User: The target is the reverse transcriptase domain from Aphididae.

Target sequence: MEKMVNKRLIWHLESSNIITKEQCGFRKNHSTIDILSTLHTDICNARNQKQHVILISFDLEKAYDMVWCNRVLKIIQTNGINGKMFLFLQNFLKNRKIQVRAHAELLKIHQTENGLPQGSVIRVTMFLLTINDIFKNIPKPTKHLLFADDCHIYCSRQNIKTTAEILQNSLDILHDWSLKTGFKFSAGKSQCITFHNRPNPNILLYLKSFLIPLGKHSAYLE

Starting binder: SEKERTFEIFKTGLKKAYSDKEAEQLAQILMLFMEDLPDITPKELAKFFGFPEEVIEAVEKLENQ

Here is the predicted structure of the unmutated complex.
Amino acid sequence: MEKMVNKRLIWHLESSNIITKEQCGFRKNHSTIDILSTLHTDICNARNQKQHVILISFDLEKAYDMVWCNRVLKIIQTNGINGKMFLFLQNFLKNRKIQVRAHAELLKIHQTENGLPQGSVIRVTMFLLTINDIFKNIPKPTKHLLFADDCHIYCSRQNIKTTAEILQNSLDILHDWSLKTGFKFSAGKSQCITFHNRPNPNILLYLKSFLIPLGKHSAYLE
Amino acid sequence: SEKERTFEIFKTGLKKAYSDKEAEQLAQILMLFMEDLPDITPKELAKFFGFPEEVIEAVEKLENQ
């Protein structure tokens, strides 16, 4: 039952072009090859132009557990999924809440209001809907990659301070998005990665007020 | 060679979710990123780009052989 509903849900989302073209996670006919080739080309071009590339890889804390069920249902309905499919999805999420309450008392109420059901084949599709607009308000020249819950932004400029300032503005926009959606970024588990020849980049980037650490995989050392 | 072993780890792991042709093409691209990110493991790179869990798990298993 659940697999058939998921196939119908995916068919509707793809036929209506609801999922952003940038989302490469768990989608048929979307080329991860093209996006990764574009990223590598951008890094090579930046290297040839002696630009600094900064890439930020985000960690979403318990992404599937932080999804607001009411928000999922509203997104599904707003995107033209009504009638029996909507009622099935609504009951599916409601029954999950009731089970948690029966096991755990009222002290787990906030947990019953959040999260996609564990082990559900539909949970990936619902999650893709909830993250779909994450980069909608990110201005050029920041570029971005989306692979399910793995989110990246990057920018390249001649001046590393300017590159960092552009990305900091994008990080502030992403923080605002997280407040509106209930997702939570972990700054401490996120990484800032550089691809150019500055061995100790003197940059500091923040999610809200928490420093994003420089990743251990930065490309260049002295 | 270690490069050839790493390529085969990616290609074999990617076949869990991709066709043989796609797995080979993706493995070639991931090898380019391995050159740009020293000290990164094949598992870490696959996870970094958000590949399916069956791919990440297969790559990890092959790394440990």
């Amino acid at each position: 039952m659940e697999k058939m509903v998921n196939k119908r849900l995916i068919w509707h989302l793809e036929s209506s072009n609801i999922i952003t073209k940038e989302q490469c996670g768990f989608r048929k006919n979307h080329s991860t090859i093209d996006i990764l080739s574009t990223l590598h080309t951008d890094i090579c071009n930046a290297r040839n132009q002696k630009q600094h590339v900064i890439l930020i890889s985000f960690d979403l804390e318990k992404a599937y557990d932080m999804v607001w069920c009411n928000r999922v249902l509203k997104i599904i309905q707003t995107n033209g999924i009504n009638g029996k499919m909507f009622l099935f999805l609504q009951n599916f999420l409601k029954n999950r809440k009731i089970q948690v309450r029966a096991h755990a008392e009222l002290l787990k109420i906030h947990q019953t209001e959040n999260g996609l059901p564990q082990g559900s084949v539909i949970r990936v599709t619902m999650f893709l809907l909830t993250i779909n607009d994450i980069f909608k308000n990110i201005p050029k020249p920041t570029k971005h990659l989306l692979f399910a819950d793995d989110c990246h932004i990057y920018c390249s400029r001649q001046n590393i301070k300017t590159t960092a300032e552009i990305l900091q503005n994008s990080l502030d926009i992403l923080h605002d998005w997280s407040l509106k959606t209930g997702f939570k970024f972990s700054a401490g588990k996120s990484q800032c990665i550089t691809f150019h020849n500055r061995p100790n980049p003197n940059i500091l980037l923040y999610l809200k007020s928490f420093l994003i650490p420089l990743g251990k995989h930065s490309a260049y050392l002295e | 060679s270690e490069k050839e072993r790493t390529f085969e780890i990616f290609k074999t792991g990617l076949k869990k979710a991709y066709s043989d042709k796609e797995a080979e093409q993706l493995a070639q691209i991931l090898m380019l990123f391995m050159e740009d990110l020293p000290d990164i493991t094949p598992k870490e790179l696959a996870k970094f780009f958000g590949f399916p869990e069956e791919v990440i798990e297969a790559v990890e298993k092959l790394e440990n052989q």

All structures and binding effects discussed here are computed rather than measured. What does L37I+F48A do to the binder?

Model: The calculation strongly disfavors it, and no reliable binding arrangement emerges. In the starting design, L37 rests on target F195 and H217, while F48 covers target L55, S57, H152 and I193. Alanine may leave that patch bare, but the two replacements cannot be judged separately here. The starting binder remains the working design.

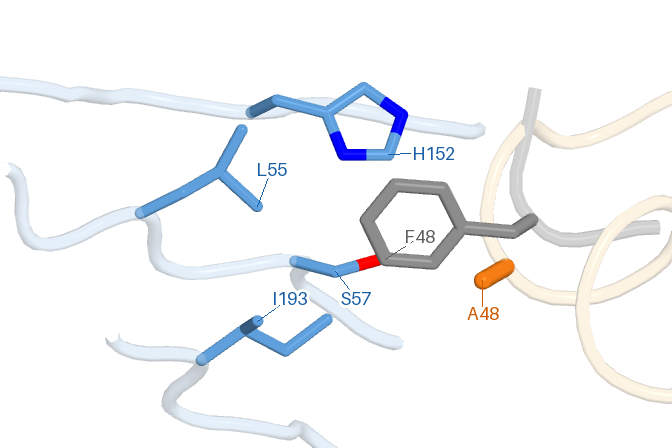
F48A beside target L55, S57, H152 and I193, with the old side chain gray, the new one orange and target residues blue. In every panel, a dashed line is a polar contact in that particular model; the description keeps to bonds found in a majority of the models.

User: What about D39E+E44W+F48A?

Model: Predicted affinity rises, and this variant becomes the working design. The binder shifts on the target. W44 gives up the glutamate's polar links to target K216 and H217, hydrogen-bonds to target Q191, and covers target L55, S57 and I193, much of the surface F48 held. The tryptophan plausibly takes over that role, with the small A48 leaving it room. The longer E39 forms a salt bridge with target R47, replacing one from binder D36, and lies against target F195. The credit belongs to the set.

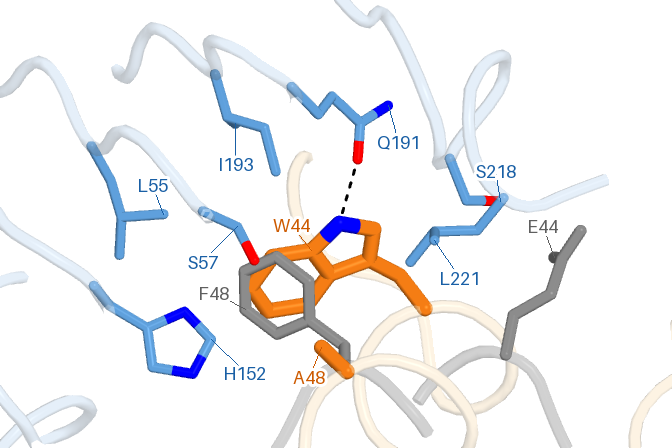
E44W and F48A near target L55, S57, H152, Q191 and I193.

User: What happens with T41V?

Model: It is predicted to destabilize the complex, so T41 stays. This loop residue moves from target H217 to target F195, while binder E39 loses F195 and binder W44 loses its hydrogen bond to target Q191. Swapping a hydroxyl for a methyl may disturb how the loop positions its neighbors.

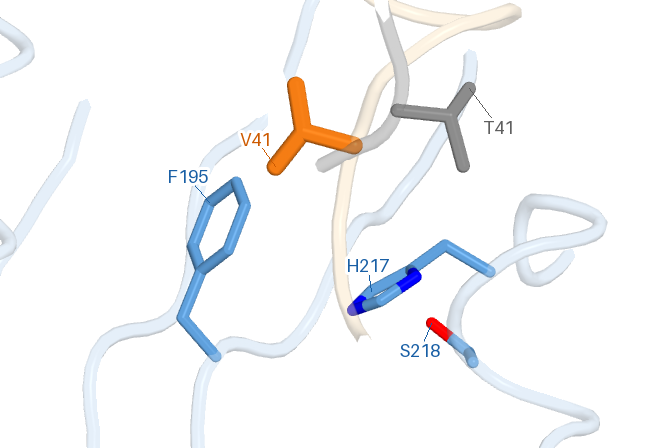
T41V with target F195, H217 and S218.

User: And L32N+K47S?

Model: Predicted affinity falls sharply, and the pair is dropped. L32, on the binder's second helix, leans against target H40, which asparagine only grazes. K47 has no lasting target contact, and serine just brushes target D150. Losing the leucine's nonpolar surface is a plausible cause, though not an isolated one.

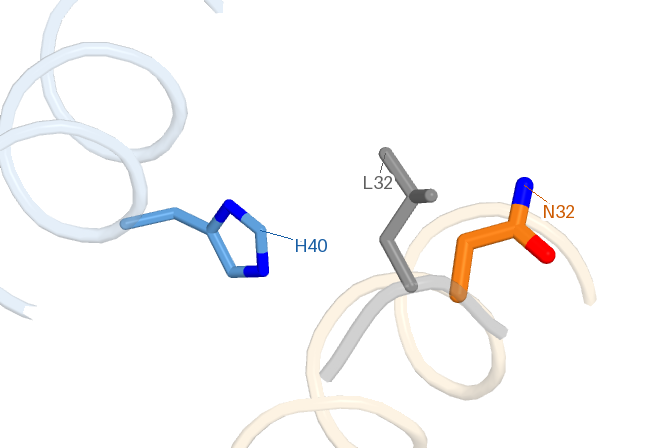
L32N next to target H40.

User: How does E22D+L37F fare?

Model: It is strongly disfavored by the calculation, which cannot place it with confidence. E22 hardly reaches target I33, whereas L37 now sits against target H40, I43 and C44. A rigid ring may be too bulky for that helical surface, though E22D could contribute. The working design is unchanged.

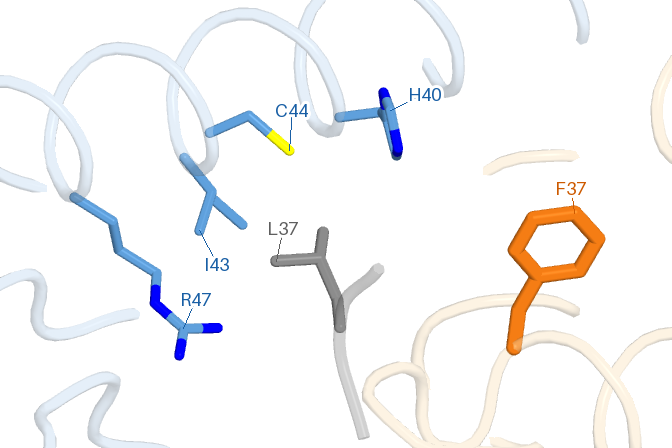
L37F, overlaid on the earlier design's pose, with target H40, I43, C44 and R47.

User: What of F33K+K47L+F49L?

Model: The combination is predicted to be very harmful and is not kept; its placement is uncertain. F33 normally covers target L36, L39 and H40, and F49 covers target I35, L36 and H152, while K47 makes no persistent contact. Putting a charge on this largely hydrophobic face while shrinking a second aromatic residue probably undermines the packing.

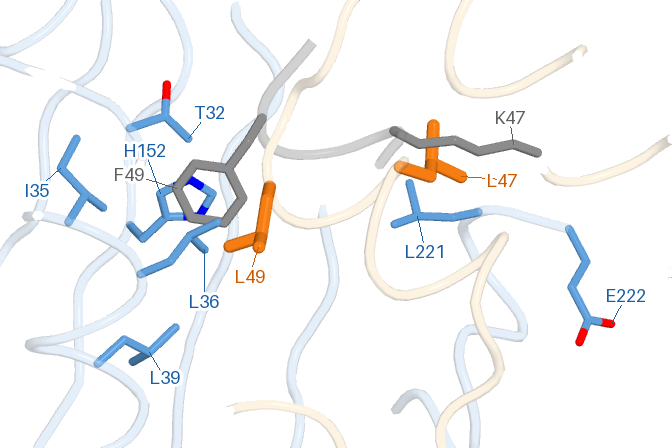
F49L and K47L, overlaid on the earlier design's pose, with target T32, I35, L36, L39 and H152.

User: What does L37I do alone?

Model: It is predicted to stabilize the complex and joins the working design. Isoleucine keeps the leucine's contacts with target H40, I43 and C44 and adds target F195, while binder F49 gains target F147. Branching nearer the backbone seems to fit between the target's helix and strand. Both replacements of the first variant are now present, which suggests that their effect depends on companions such as W44.

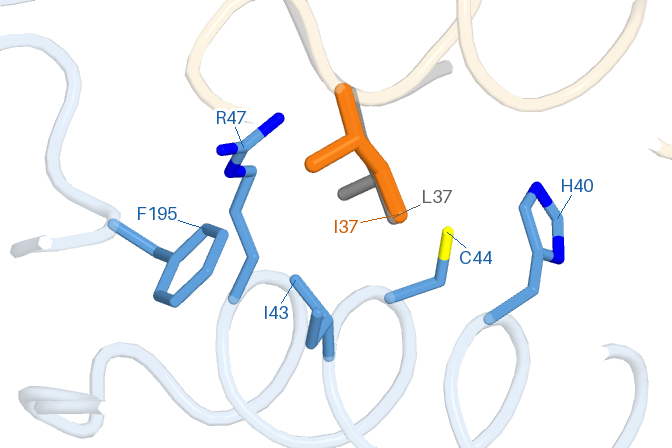
L37I among target H40, I43, C44, R47 and F195.

User: And K16D+A17S?

Model: Predicted affinity drops steeply, so neither is adopted. These positions on the binder's first helix have no stable target contact before or after. Elsewhere some contacts appear, but binder Q25 loses target I33, binder I29 loses target L36, and binder W44 loses its bond to target Q191. The effect looks indirect, and its cause is unclear.

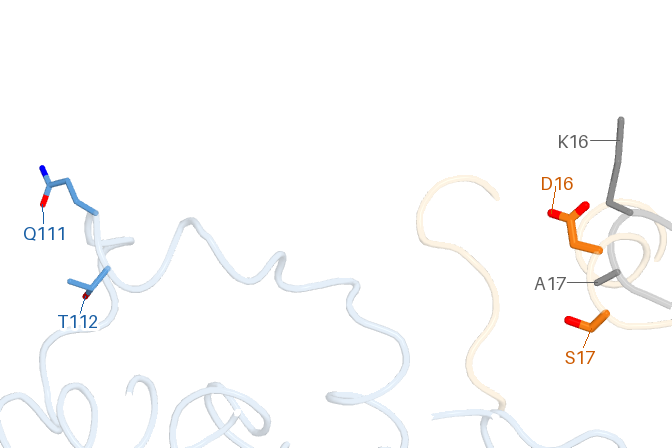
K16D and A17S with target Q111 and T112.

User: What is the result of T6L+L32K?

Model: The calculation strongly disfavors it, and the working design stands. Position 6 stays off the target, lysine at 32 loses the leucine's contact with target H40, and the binder shifts. This fits a preference for leucine beside the histidine ring, although T6L may also matter.

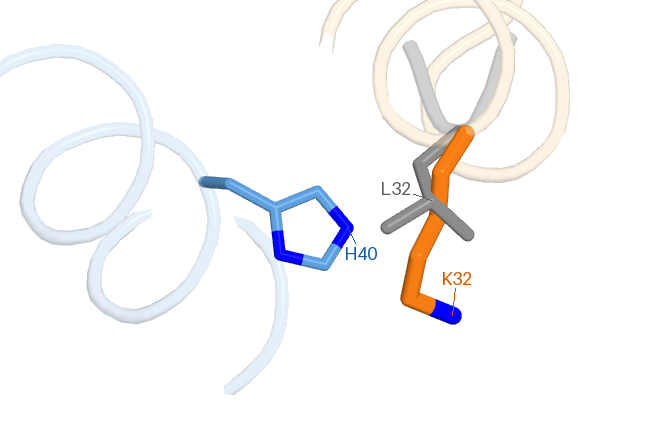
L32K near target H40.

User: How about Q25K+L30F?

Model: The pair is predicted to be helpful and is carried forward. K25 lies on target I33 as the glutamine did, and neither side chain at 30 holds a target contact. Binder I40 gains target I193 and binder F49 gains target L39, while binder I37 loses target C44. F30 might adjust the binder's internal packing, but the contacts do not show which replacement helps.

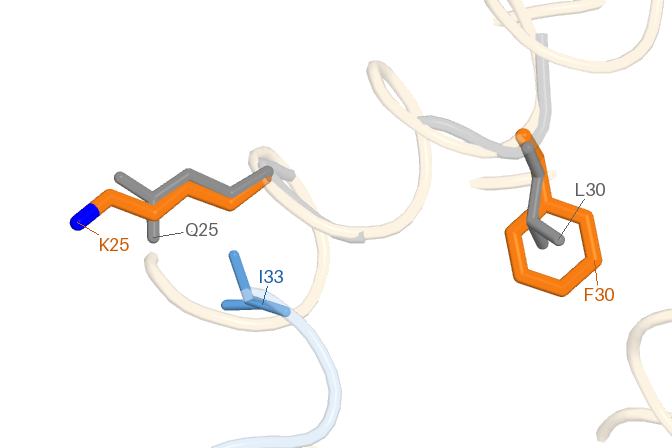
Q25K and L30F with target I33.

User: What does F33W do?

Model: It is predicted to destabilize the complex substantially, so F33 stays. Tryptophan touches the same target L36, L39 and H40, but binder I29 loses target L36, binder L32 loses target H40, and binder I40 loses target I193. The larger ring appears to push its neighbors off the target.

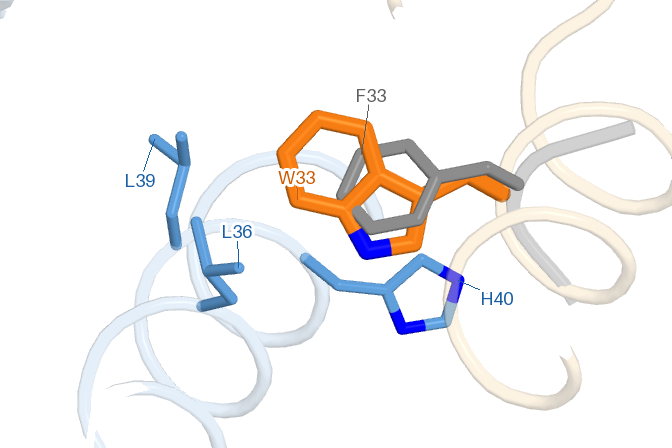
F33W against target L36, L39 and H40.

User: And F33H+E39D+L45Y?

Model: Predicted affinity falls a long way, and the variant is set aside. H33 stays on target L39 and H40 and hydrogen-bonds to the backbone of target L36, on which Y45 now packs. The shorter D39 loses the glutamate's links to target R47, F195 and H196, with binder D36 picking up the first two. The new contacts seem not to make up for a more polar ring and a detached loop residue.

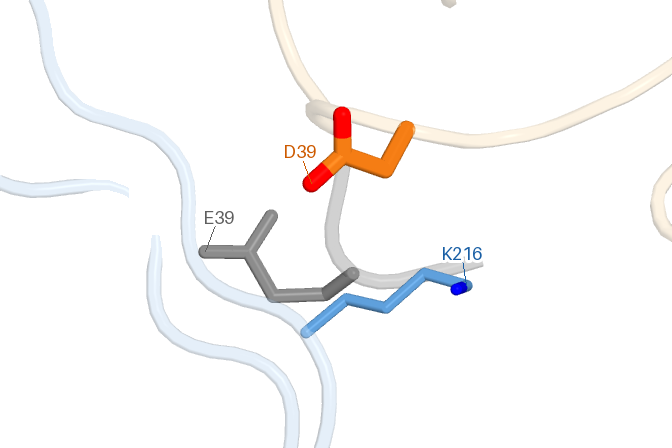
E39D near target K216, with the old binder overlaid on the new pose.

User: What about L32F by itself?

Model: It is predicted to be very harmful, with no dependable docking geometry, and L32 is retained. Since this replacement stands alone, hydrophobicity is evidently not enough beside target H40. The leucine's size and shape probably matter too.

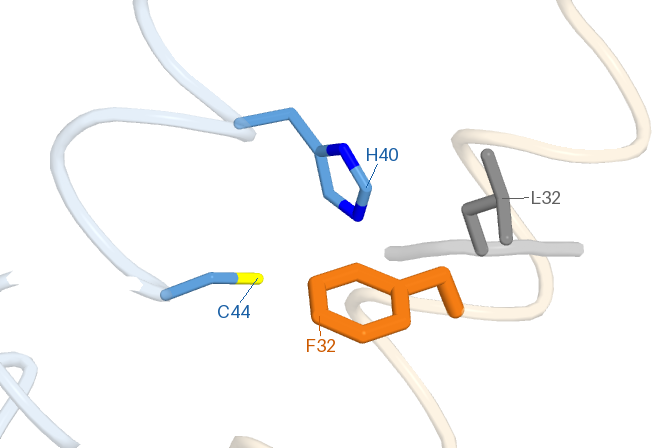
L32F with target H40 and C44.

User: How does E39D+A48M+F49W turn out?

Model: It is heavily disfavored by the calculation and is not taken up. D39 keeps the polar links to target R47 and H196 but loses target F195. M48 packs against target H152, where alanine made a backbone hydrogen bond. W49 keeps target I35 and L36 but trades target L39, L145 and H152 for T32 and F147. The added bulk may unseat the binder's third helix, though no single replacement can be blamed.

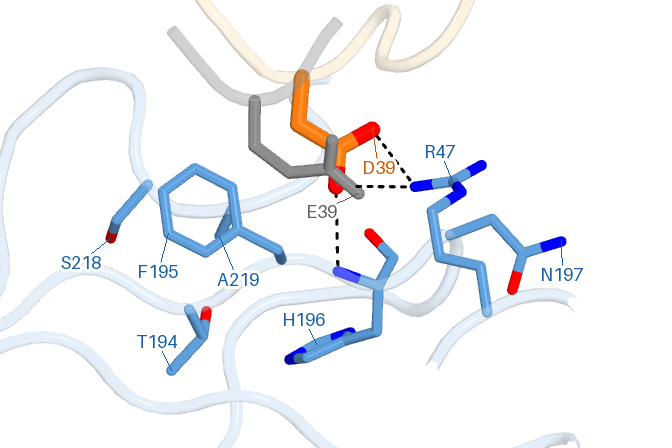
E39D with target R47, F195 and H196.

User: And E22L+L26F+E39N?

Model: Predicted affinity declines sharply, leaving the working design as it is. L22 reaches target I33 and E113, and F26 spreads from target I33 onto T32 and L36, but binder I29 loses I33. Neutral N39 gives up the salt bridge to target R47 and only skims the region around target H196. Those losses may outweigh the extra hydrophobic contact.

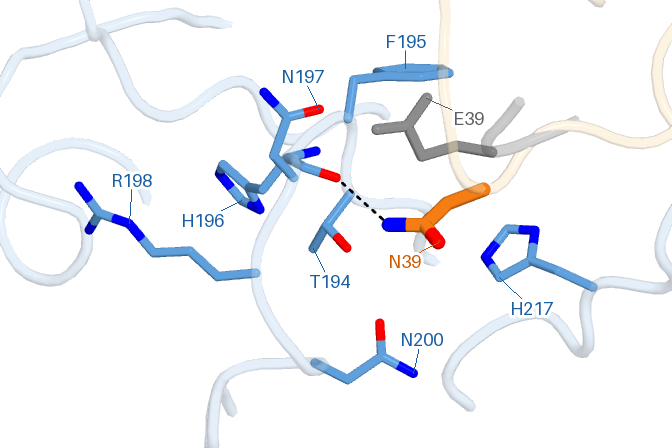
E39N near target T194, F195, H196 and H217.

User: What comes of K25W+L32V+F51Y?

Model: The calculation strongly disfavors the set and finds no convincing pose, so it is dropped. In the working design, K25 touches target I33, L32 touches target H40, and F51 touches target T32 and L36. Added bulk, shorter reach or a new hydroxyl could each disturb the fit along this target helix.

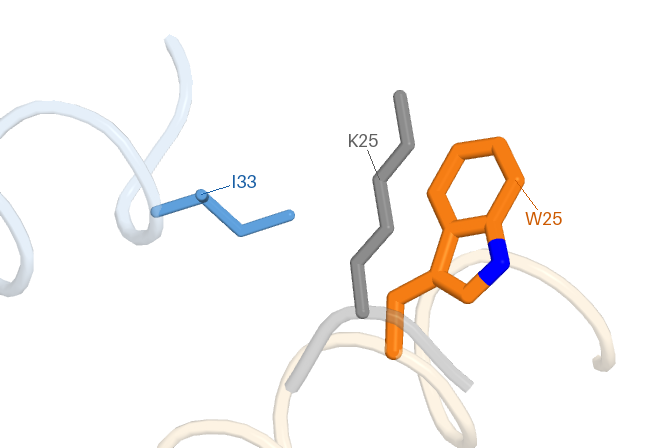
K25W beside target I33.

User: What does F33H do alone?

Model: It is predicted to be severely destabilizing and is not kept. The binder has no well-defined placement. Histidine is smaller and more polar than phenylalanine, and probably a poor partner for target L36 and L39. Together with F33W, this suggests that the site wants a nonpolar ring of phenylalanine's size.

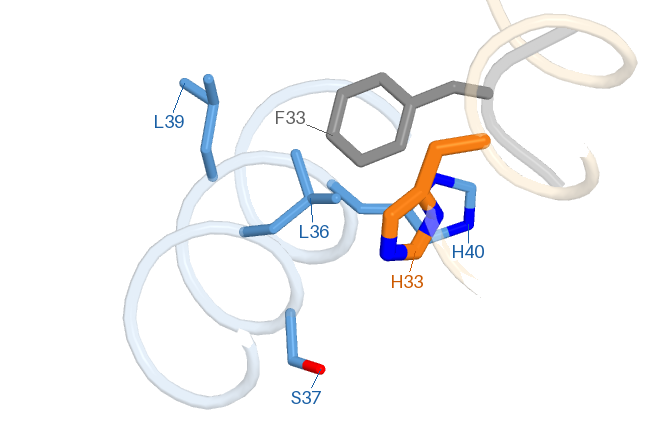
F33H with target L36, S37, L39 and H40.

User: And F33H+F49S+F51L?

Model: Predicted affinity falls greatly, again without a trustworthy pose, and the working design stays. All three original phenylalanines meet target L36, and F49 also touches target I35, L39, L145 and H152. Removing them likely dismantles the hydrophobic center, but F33H is already strongly disfavored alone, so the share of the other two is unknown.

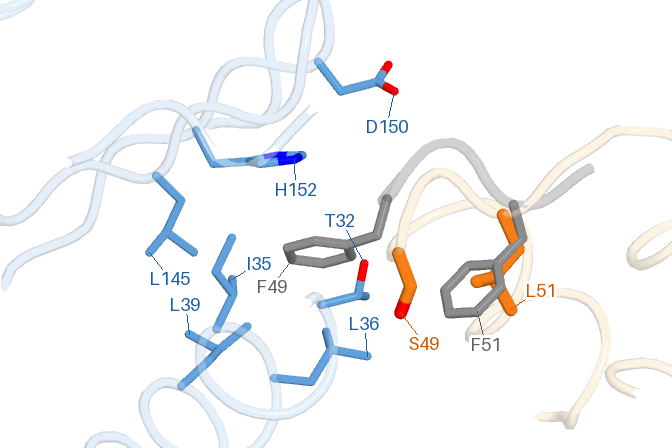
F49S and F51L, overlaid on the earlier design's pose, with target T32, I35, L36, L39, L145 and H152.

User: Which design is best overall, and what does this target want?

Model: The best carries Q25K+L30F+L37I+D39E+E44W+F48A. It is predicted to bind far better than the start, with a confidently modelled interface.

Final binder: SEKERTFEIFKTGLKKAYSDKEAEKLAQIFMLFMEDIPEITPKWLAKAFGFPEEVIEAVEKLENQ

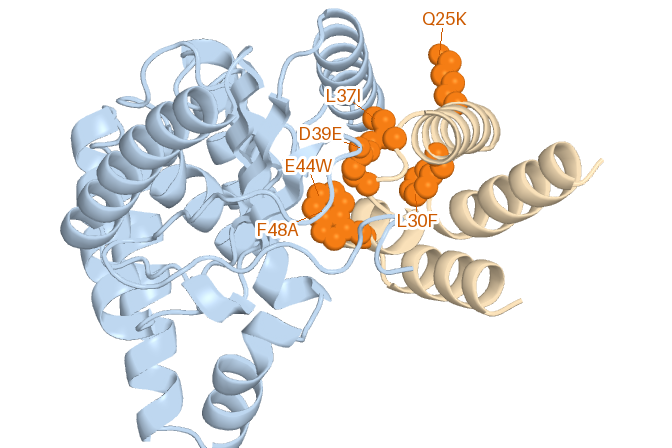
The final complex, with the target pale blue, the binder pale orange and side chains that differ from the start as orange spheres.

The predictions favor close hydrophobic packing along the target helix from T32 to I43. Binder F33, F49 and F51 surround target L36, binder K25, L26 and I29 cover target I33, and binder L32 and I37 meet target H40. Single replacements support phenylalanine at 33, leucine at 32, isoleucine at 37 and threonine at 41.

On the target's strands, they favor a large aromatic at binder position 44, covering target L55 and I193 and bonding to Q191, paired with a small residue at 48. At the edge, they favor binder E39, whose charge and length reach target R47, F195 and H196. These preferences rest on combined replacements.

The calculations argue against bulkier rings at binder positions 32 and 33, polar residues in the hydrophobic center and, less certainly, replacing F49 or shortening E39. Even positions off the interface, such as binder K16 and A17, are not safe to change freely.